User: The target is the anti-sigma factor antagonist from Bailinhaonella thermotolerans.

Target sequence: MDVSVVRRTADSAELRVCGEVDISTAGVLRMRLHREIDGGRRRLVVDFSGVRFCDASGLRVLVATRNRLLRIGGSLRLSGVSDNLRKILRLTGLEGVFPPTPIPVRP

Starting minibinder: MSDERERERERERREKDRLLVRLLNKLSELKEYIEKSPDEEGKKKAEEKAKKAIRRFRRLLLSDDDID

Predicted starting complex, target first:
Amino acid sequence: MDVSVVRRTADSAELRVCGEVDISTAGVLRMRLHREIDGGRRRLVVDFSGVRFCDASGLRVLVATRNRLLRIGGSLRLSGVSDNLRKILRLTGLEGVFPPTPIPVRP
Amino acid sequence: MSDERERERERERREKDRLLVRLLNKLSELKEYIEKSPDEEGKKKAEEKAKKAIRRFRRLLLSDDDID
Repeated sequence: MDVSVVRRTADSAELRVCGEVDISTAGVLRMRLHREIDGGRRRLVVDFSGVRFCDASGLRVLVATRNRLLRIGGSLRLSGVSDNLRKILRLTGLEGVFPPTPIPVRP
Repeated sequence: MSDERERERERERREKDRLLVRLLNKLSELKEYIEKSPDEEGKKKAEEKAKKAIRRFRRLLLSDDDID
């Protein structure tokens, strides 16, 4: 699993994740996302288009990161969600947390 | 934060992840049964189990485990 920064500003970052997210890799993903928050970013976009597999451990990292951001007035958006991950989100009732299409930007 | 406390947090995260994976697998099985079963009473019981599993899954998933 690889995590790269696509772009970064003082308060936002876009990260691209590639490979498989499971119990053995979820900790690295958590560290990379939370490092951006520690560095001052409050708005994160996580591009999952390169992710071939994601289980509940990966989903927990995304939810925990989103919740941390919400507590400080920030946000997390997930893009490039595979059909398999979309099924998991639907099955668990979490599509509203990570909608299949980005919500239009508001002021 | 002590090394011992951090090791305990990591063990708790792994235990939570194992439970979440198990619950997700159970949900998948229940959904398949509900979708394919001709047995209306069995389907209704499976739907009840699925609702409980979703509630437990979401409770575990939404708990704050990475807060200082």

Reply: All structures and binding effects here are computed estimates that experiments would have to confirm.

User: The first trial puts D17W and V21L into the binder. What happens?

Reply: Asp17 contacts target Ile23 and Ser57 and forms a salt bridge with target Arg60, while Val21 grazes target Asp55 and Ala56. The pair is predicted to diminish binding sharply, leaving the starting design as the reference. No reliable pose emerges. Tryptophan cannot make that salt bridge, and its bulk may not fit.

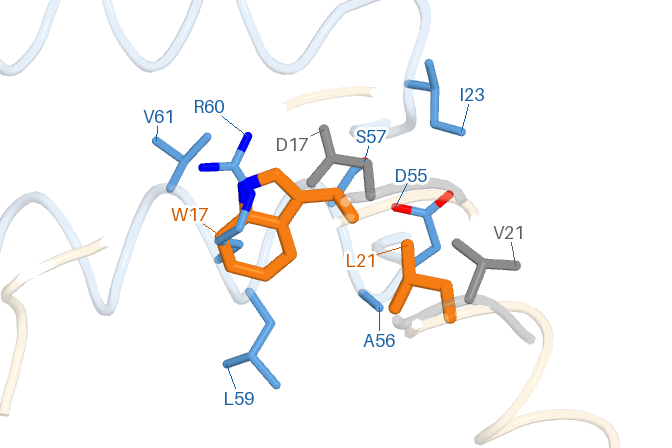
D17W and V21L laid onto the earlier pose near target Ile23, Asp55 and Arg60, with old side chains gray, new ones orange and target residues blue. Throughout, dashed lines are the polar contacts of just the one model drawn; the text follows the consensus of the predictions, so the two can differ.

User: What about K16R, L20M and I54V?

Reply: Lys16 and Leu20 rest on target Arg60, and Ile54 brushes target Leu91 and Thr92. This variant underperforms in silico. Met20 adds contact with target Ala56, Val54 remains peripheral, and Arg16 puts positive charge near target Arg60 without packing against it. No single cause stands out.

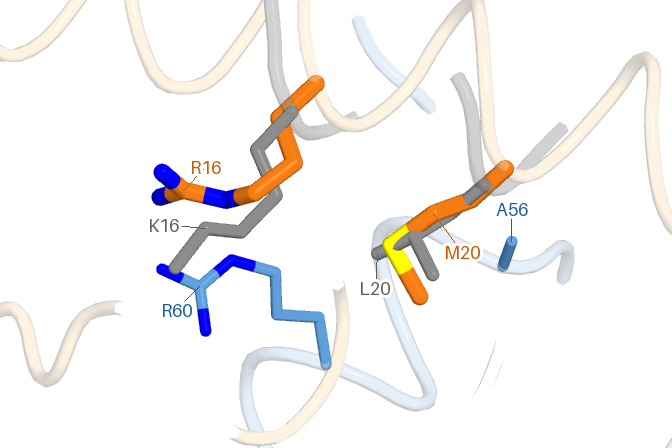
L20M and K16R with target Ala56 and Arg60.

User: And I54T with L61F?

Reply: Ile54 lies at the interface's edge, and Leu61, on the second helix, meets target Arg60, Val63 and Leu94. The predicted effect is negative. Thr54 makes little contact, and Phe61 reaches target Leu59 as the binder's Phe57 loses it, so the two rings may compete for room.

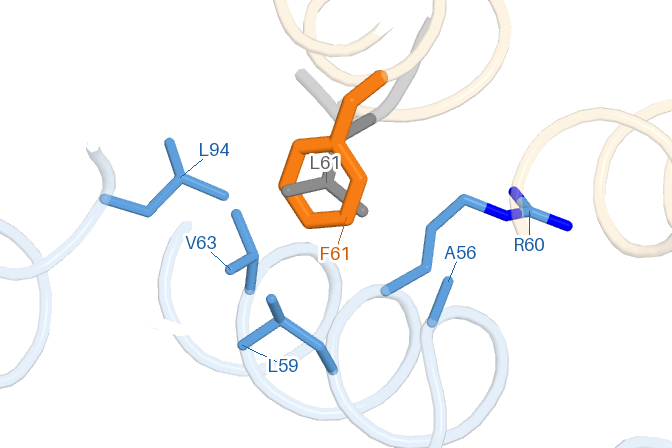
L61F with target Leu59, Arg60, Val63 and Leu94.

User: How do L61W, L62S and D65E fare?

Reply: Beside Leu61's largely hydrophobic site, Leu62 skims target Val63 and Asn67, and loop residue Asp65 pairs with target Arg60. The variant is predicted to bind far worse, with no dependable placement. Glutamate keeps the charge, so tryptophan's size or the loss of Leu62 seems a likelier cause.

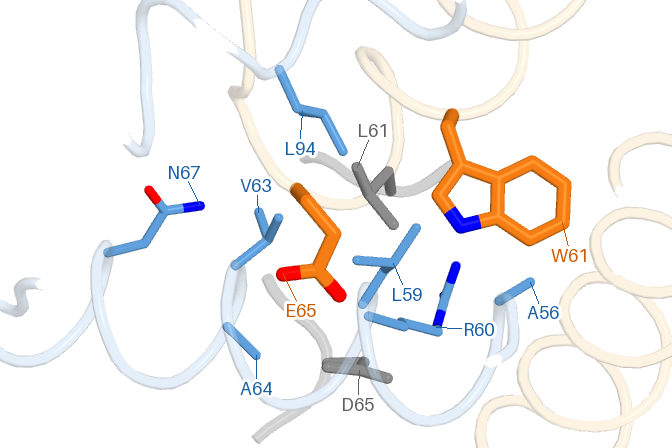
L61W and D65E near target Arg60, Val63 and Leu94.

User: What do S28D and L62R do?

Reply: Ser28 only grazes target Leu91, and Leu62 is similarly marginal at target Val63 and Asn67. The predicted effect is strongly negative, and the binder's position becomes uncertain. Such light contacts explain little, though charges beside hydrophobic residues may be costly.

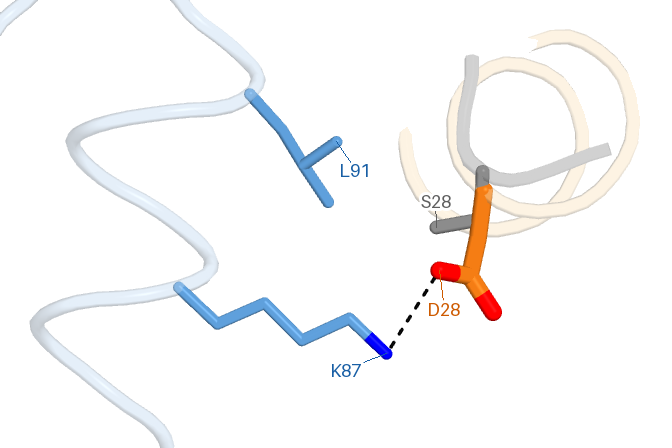
S28D with target Lys87 and Leu91.

User: What follows from R13Q and V21E?

Reply: Arg13 lies against target Arg30 and Arg60, close to the former's like charge, and Val21 sits by target Asp55 and Ala56. These swaps are predicted to diminish binding. Gln13 hydrogen-bonds to target Arg60 and Glu21 to target Ala56's backbone, but Glu21 also approaches the negative target Asp55. That repulsion may outweigh the new bonds.

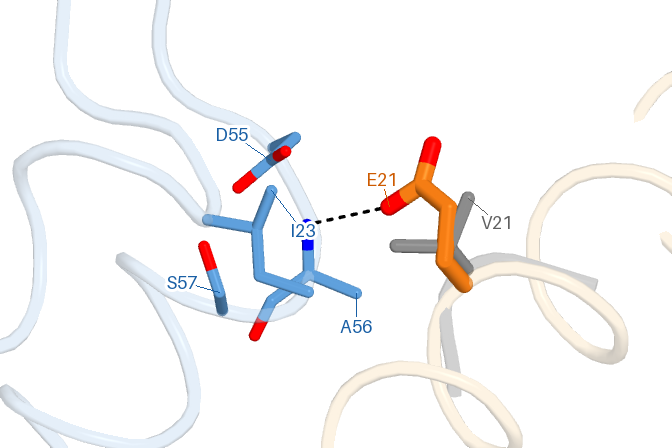
V21E with target Ile23, Asp55, Ala56 and Ser57.

User: How about F57L, R58Y and I67S?

Reply: Phe57 nestles against target Ala56, Leu59 and Thr92, Arg58 hydrogen-bonds to the backbone of target Thr92 and Gly93, and Ile67 brushes target Arg71. The variant underperforms badly in silico and finds no convincing pose. It probably gives up two anchors at once, the aromatic ring and arginine's hydrogen bonds.

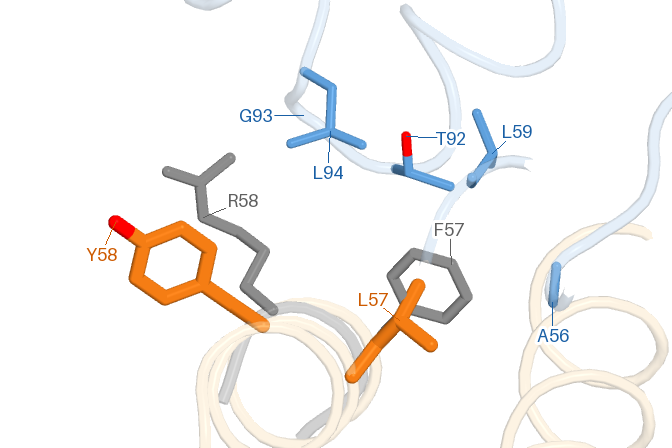
F57L and R58Y near target Ala56, Leu59, Thr92 and Gly93.

User: And L20D, R58S and I67Y?

Reply: Leu20 leans on target Arg60, Arg58 holds the backbone of target Thr92 and Gly93, and Ile67 hardly reaches target Arg71. This set is predicted to bind much worse, without a trustworthy pose. Serine is probably too short for those bonds, and aspartate removes a nonpolar surface.

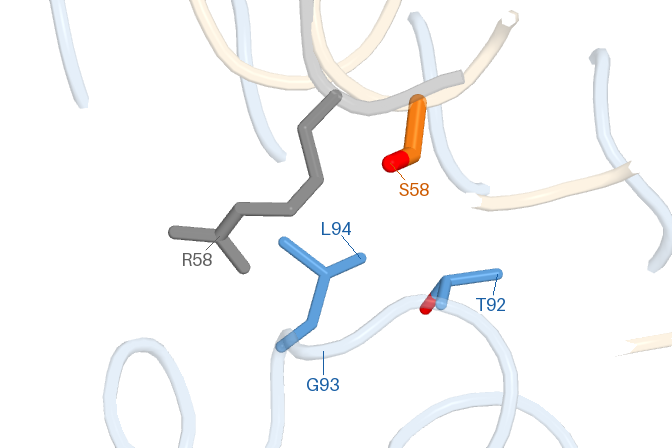
R58S with target Thr92, Gly93 and Leu94.

User: What about L20E, L24W and I67Y?

Reply: Leu20 and Ile67 sit as before, and Leu24 fits against target Ala56 and Ile88. The predicted effect is heavily negative, and the complex cannot be modelled with confidence. Tryptophan may crowd the site, and an acid may be a poor substitute for leucine even beside target Arg60.

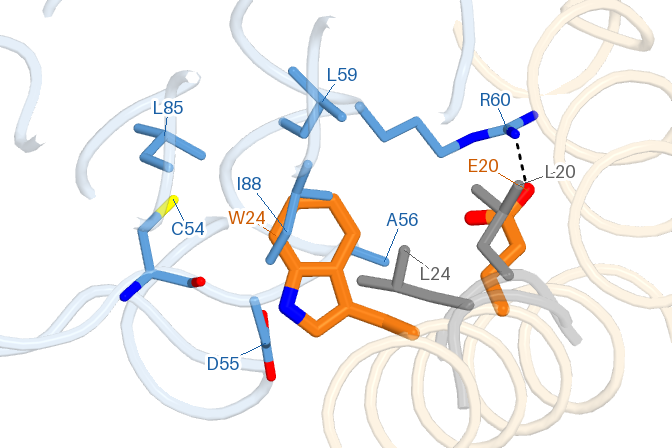
L24W and L20E near target Ala56, Arg60 and Ile88.

User: What if L20D comes with I54N?

Reply: These replace leucine's contact with target Arg60 and isoleucine's light touch on target Leu91 and Thr92. They are predicted to diminish binding greatly, again without a settled pose. Both residues become polar and less favorable to helices, so packing or the fold could suffer.

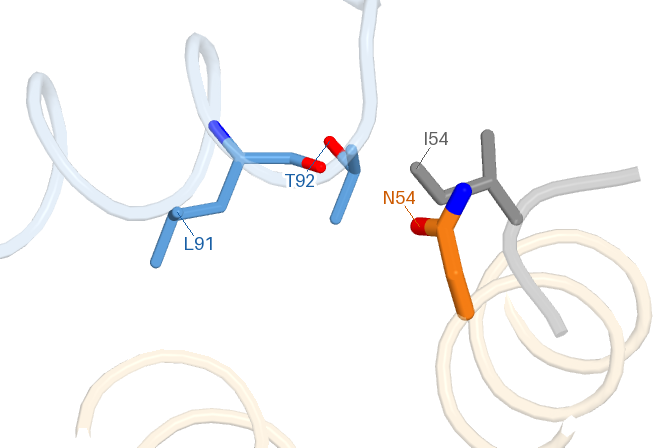
I54N with target Leu91 and Thr92.

User: How do V21A, L24S and D64R come out?

Reply: Val21 grazes target Asp55 and Ala56, Leu24 contacts target Ala56 and Ile88, and Asp64 has no steady partner. The design is predicted to bind far worse, and no clear pose forms. Shrinking two neighboring side chains plausibly strips the first helix of hydrophobic contact.

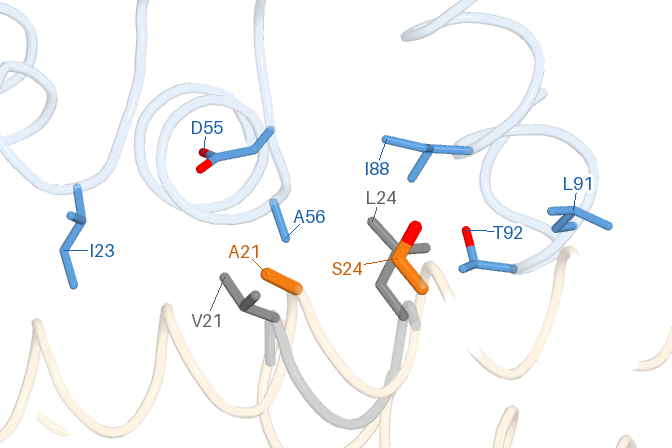
L24S and V21A near target Asp55, Ala56 and Ile88.

User: What about L27I and I54L?

Reply: Leu27 rests on target Leu91, while Ile54 only skims target Leu91 and Thr92. The pair is predicted to boost binding and becomes the reference. Ile27 keeps its partner, and Leu54 now sits firmly against target Thr92. Leucine's shape may reach better, although neither swap is tested alone.

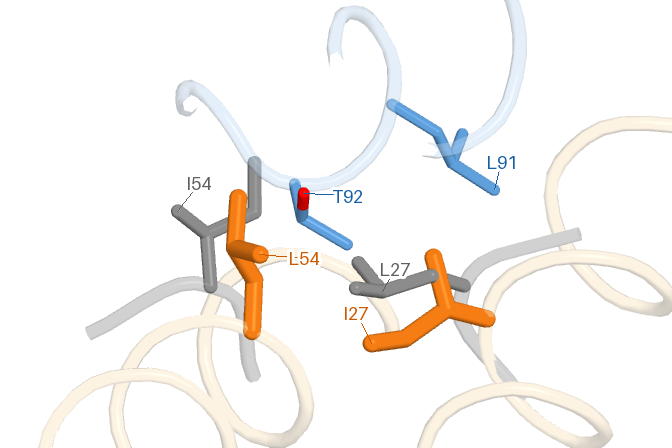
I54L and L27I with target Leu91 and Thr92.

User: From there, what do L24W and D64E do?

Reply: Leu24 contacts target Ala56 and Ile88, and in this reference Asp64 forms a salt bridge with target Arg71. The variant underperforms severely in silico. Trp24 trades target Ala56 for Leu91 and Thr92, the binder's Phe57 loses target Leu59, and Glu64 loses the bridge. The large ring may disturb the fit of both helices.

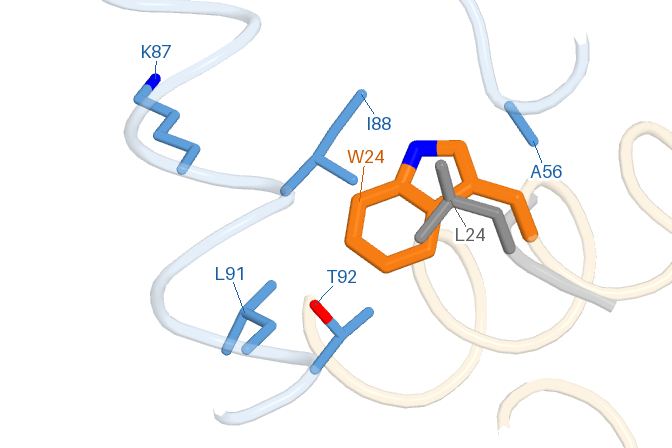
L24W with target Ala56, Ile88, Leu91 and Thr92.

User: And V21I, I27M and L61I?

Reply: Val21 now contacts target Ile23 and Asp55, Ile27 meets target Leu91, and Leu61 touches target Leu59, Arg60, Val63 and Leu94. The predicted effect is positive, so all three enter the reference. Partners stay the same, except that Ile61 loses target Leu94. The contacts don't explain the gain, which may reflect a subtly better fit.

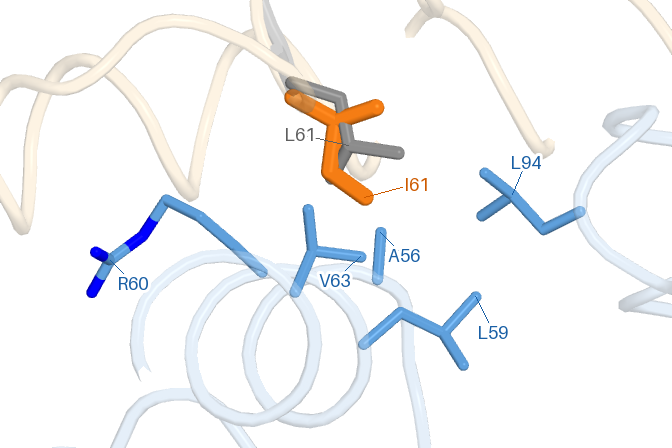
L61I with target Leu59, Arg60, Val63 and Leu94.

User: What happens with K16R and E40G?

Reply: Lys16 lies against target Arg60, and loop residue Glu40 has no steady target contact. This variant outperforms in silico and becomes the reference. Arg16 rests on target Arg60 despite their like charges. The binder's Ile61 and Ser63 gain backbone hydrogen bonds to that arginine, and Leu62 reaches target Leu94. The binder may be seated better, but K16R also appeared in a losing trial, so the credit is unclear.

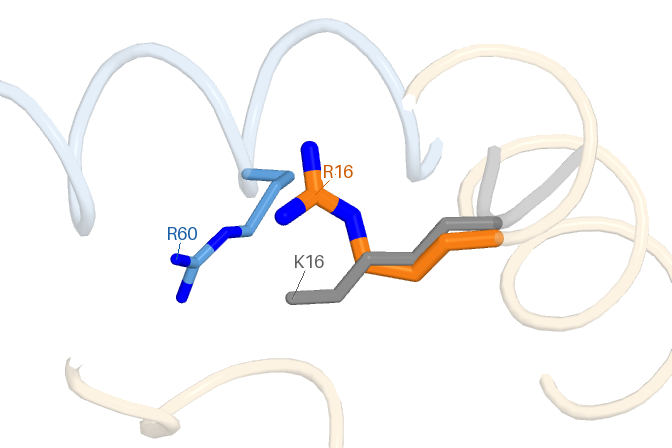
K16R with target Arg60.

User: How about R13Y and R16Q?

Reply: Arg13 and Arg16 lie against target Arg30 and Arg60 respectively, positive beside positive. The variant is predicted to bind worse. Tyr13 hydrogen-bonds to both target arginines and Gln16 to Arg60, but the binder's Ile61, Ser63 and Asp68 lose their bonds to target Arg60. Relieving repulsion apparently does not repay that loss.

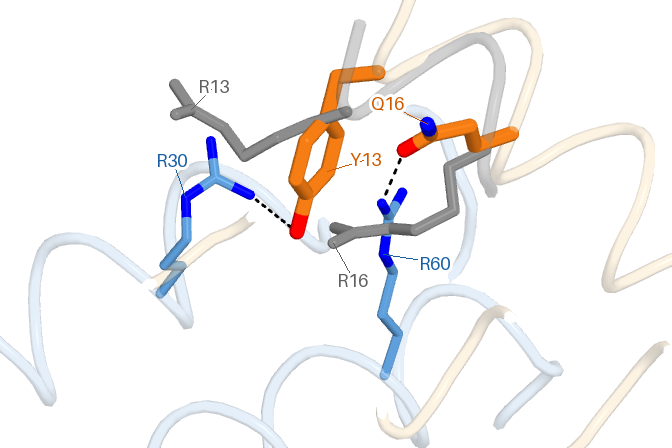
R13Y and R16Q with target Arg30 and Arg60.

User: What about L54Q, R58S and I61L?

Reply: Leu54 rests on target Thr92, Arg58 bonds to the backbone of target Thr92 and Gly93, and Ile61 contacts target Leu59, Arg60 and Leu94. The predicted effect is large and negative. Gln54 hydrogen-bonds to target Leu91's backbone, but Ser58 loses arginine's bonds and Leu61 trades target Leu59 for Val63. The second helix probably loses much of its grip.

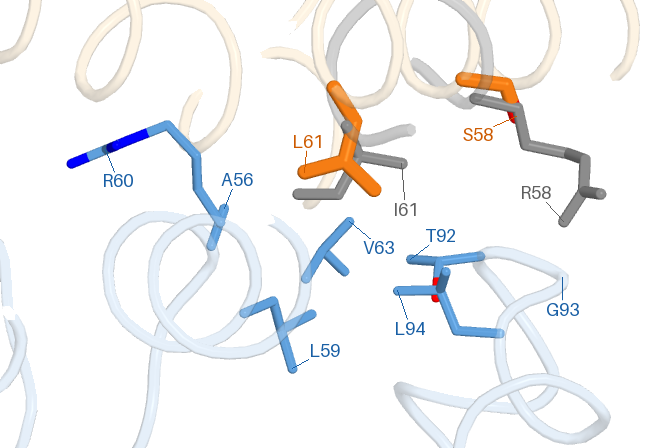
I61L and R58S near target Leu59, Arg60, Thr92 and Gly93.

User: And R18W with L54S?

Reply: Arg18 contacts target Ile23, and Leu54 contacts target Thr92. The swaps are predicted to diminish binding substantially. Trp18 keeps its partner, but Ser54 hardly reaches the target, and the binder's Arg58 loses its bond to target Thr92. Leucine may help hold that region in place.

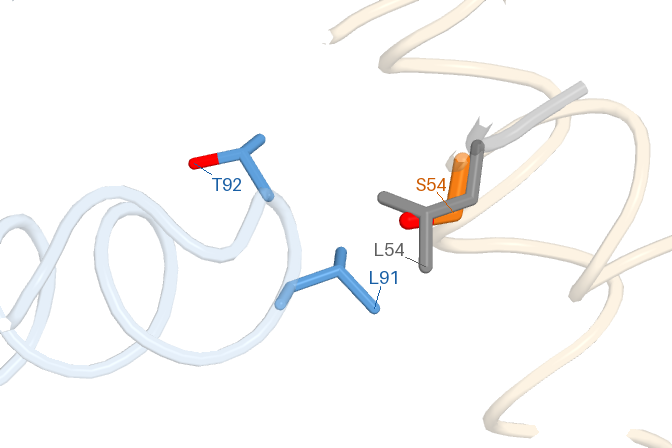
L54S with target Leu91 and Thr92.

User: What do I61L and D64P do?

Reply: Ile61 sits against target Leu59, Arg60 and Leu94, and Asp64 pairs with target Arg71. The variant underperforms in silico. Leu61 adds target Val63, but Pro64 loses the salt bridge, and the binder's Asp68 lets go of target Arg30 and Arg60. Proline may redirect the tail.

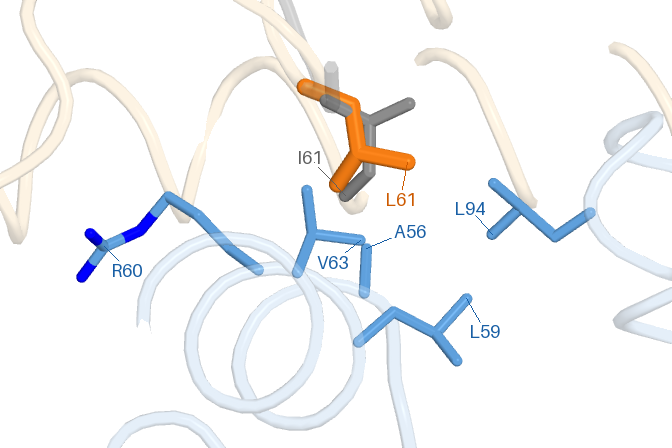
I61L with target Leu59, Arg60, Val63 and Leu94.

User: Which design is best overall?

Reply: The current reference carries K16R, V21I, L27M, E40G, I54L and L61I. It is predicted to bind far better than the start, with a confidently modelled interface.

Final sequence: MSDERERERERERRERDRLLIRLLNKMSELKEYIEKSPDGEGKKKAEEKAKKALRRFRRLILSDDDID

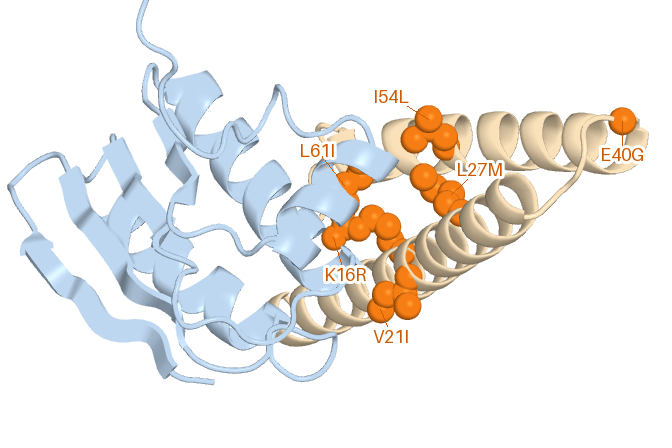
The final complex, target pale blue and binder pale orange, with side chains that differ from the start as orange spheres.

User: What does this target want from a binder?

Reply: Every trial combines swaps, so lessons about single positions are inferences. The predictions favor medium-sized hydrophobic residues on the first helix: Leu20 against target Arg60, Ile21 against target Ile23 and Asp55, and Leu24 against target Ala56 and Ile88. On the second, they favor Leu54 and aromatic Phe57 at target Thr92, with Ile61 against target Leu59 and Leu94.

Around that core, they favor a long hydrogen-bond donor, Arg58, for the backbone of target Thr92 and Gly93. Acidic Asp64 and Asp68 pair with target Arg71 and Arg60, and Arg13 and Arg16 are tolerated beside target arginines.

They disfavor designs with acids at binder positions 20 or 21, tryptophan at 17 or 24, aromatics at 61, polar residues at 24, 54 or 62, or replacements for Arg58 or Asp64.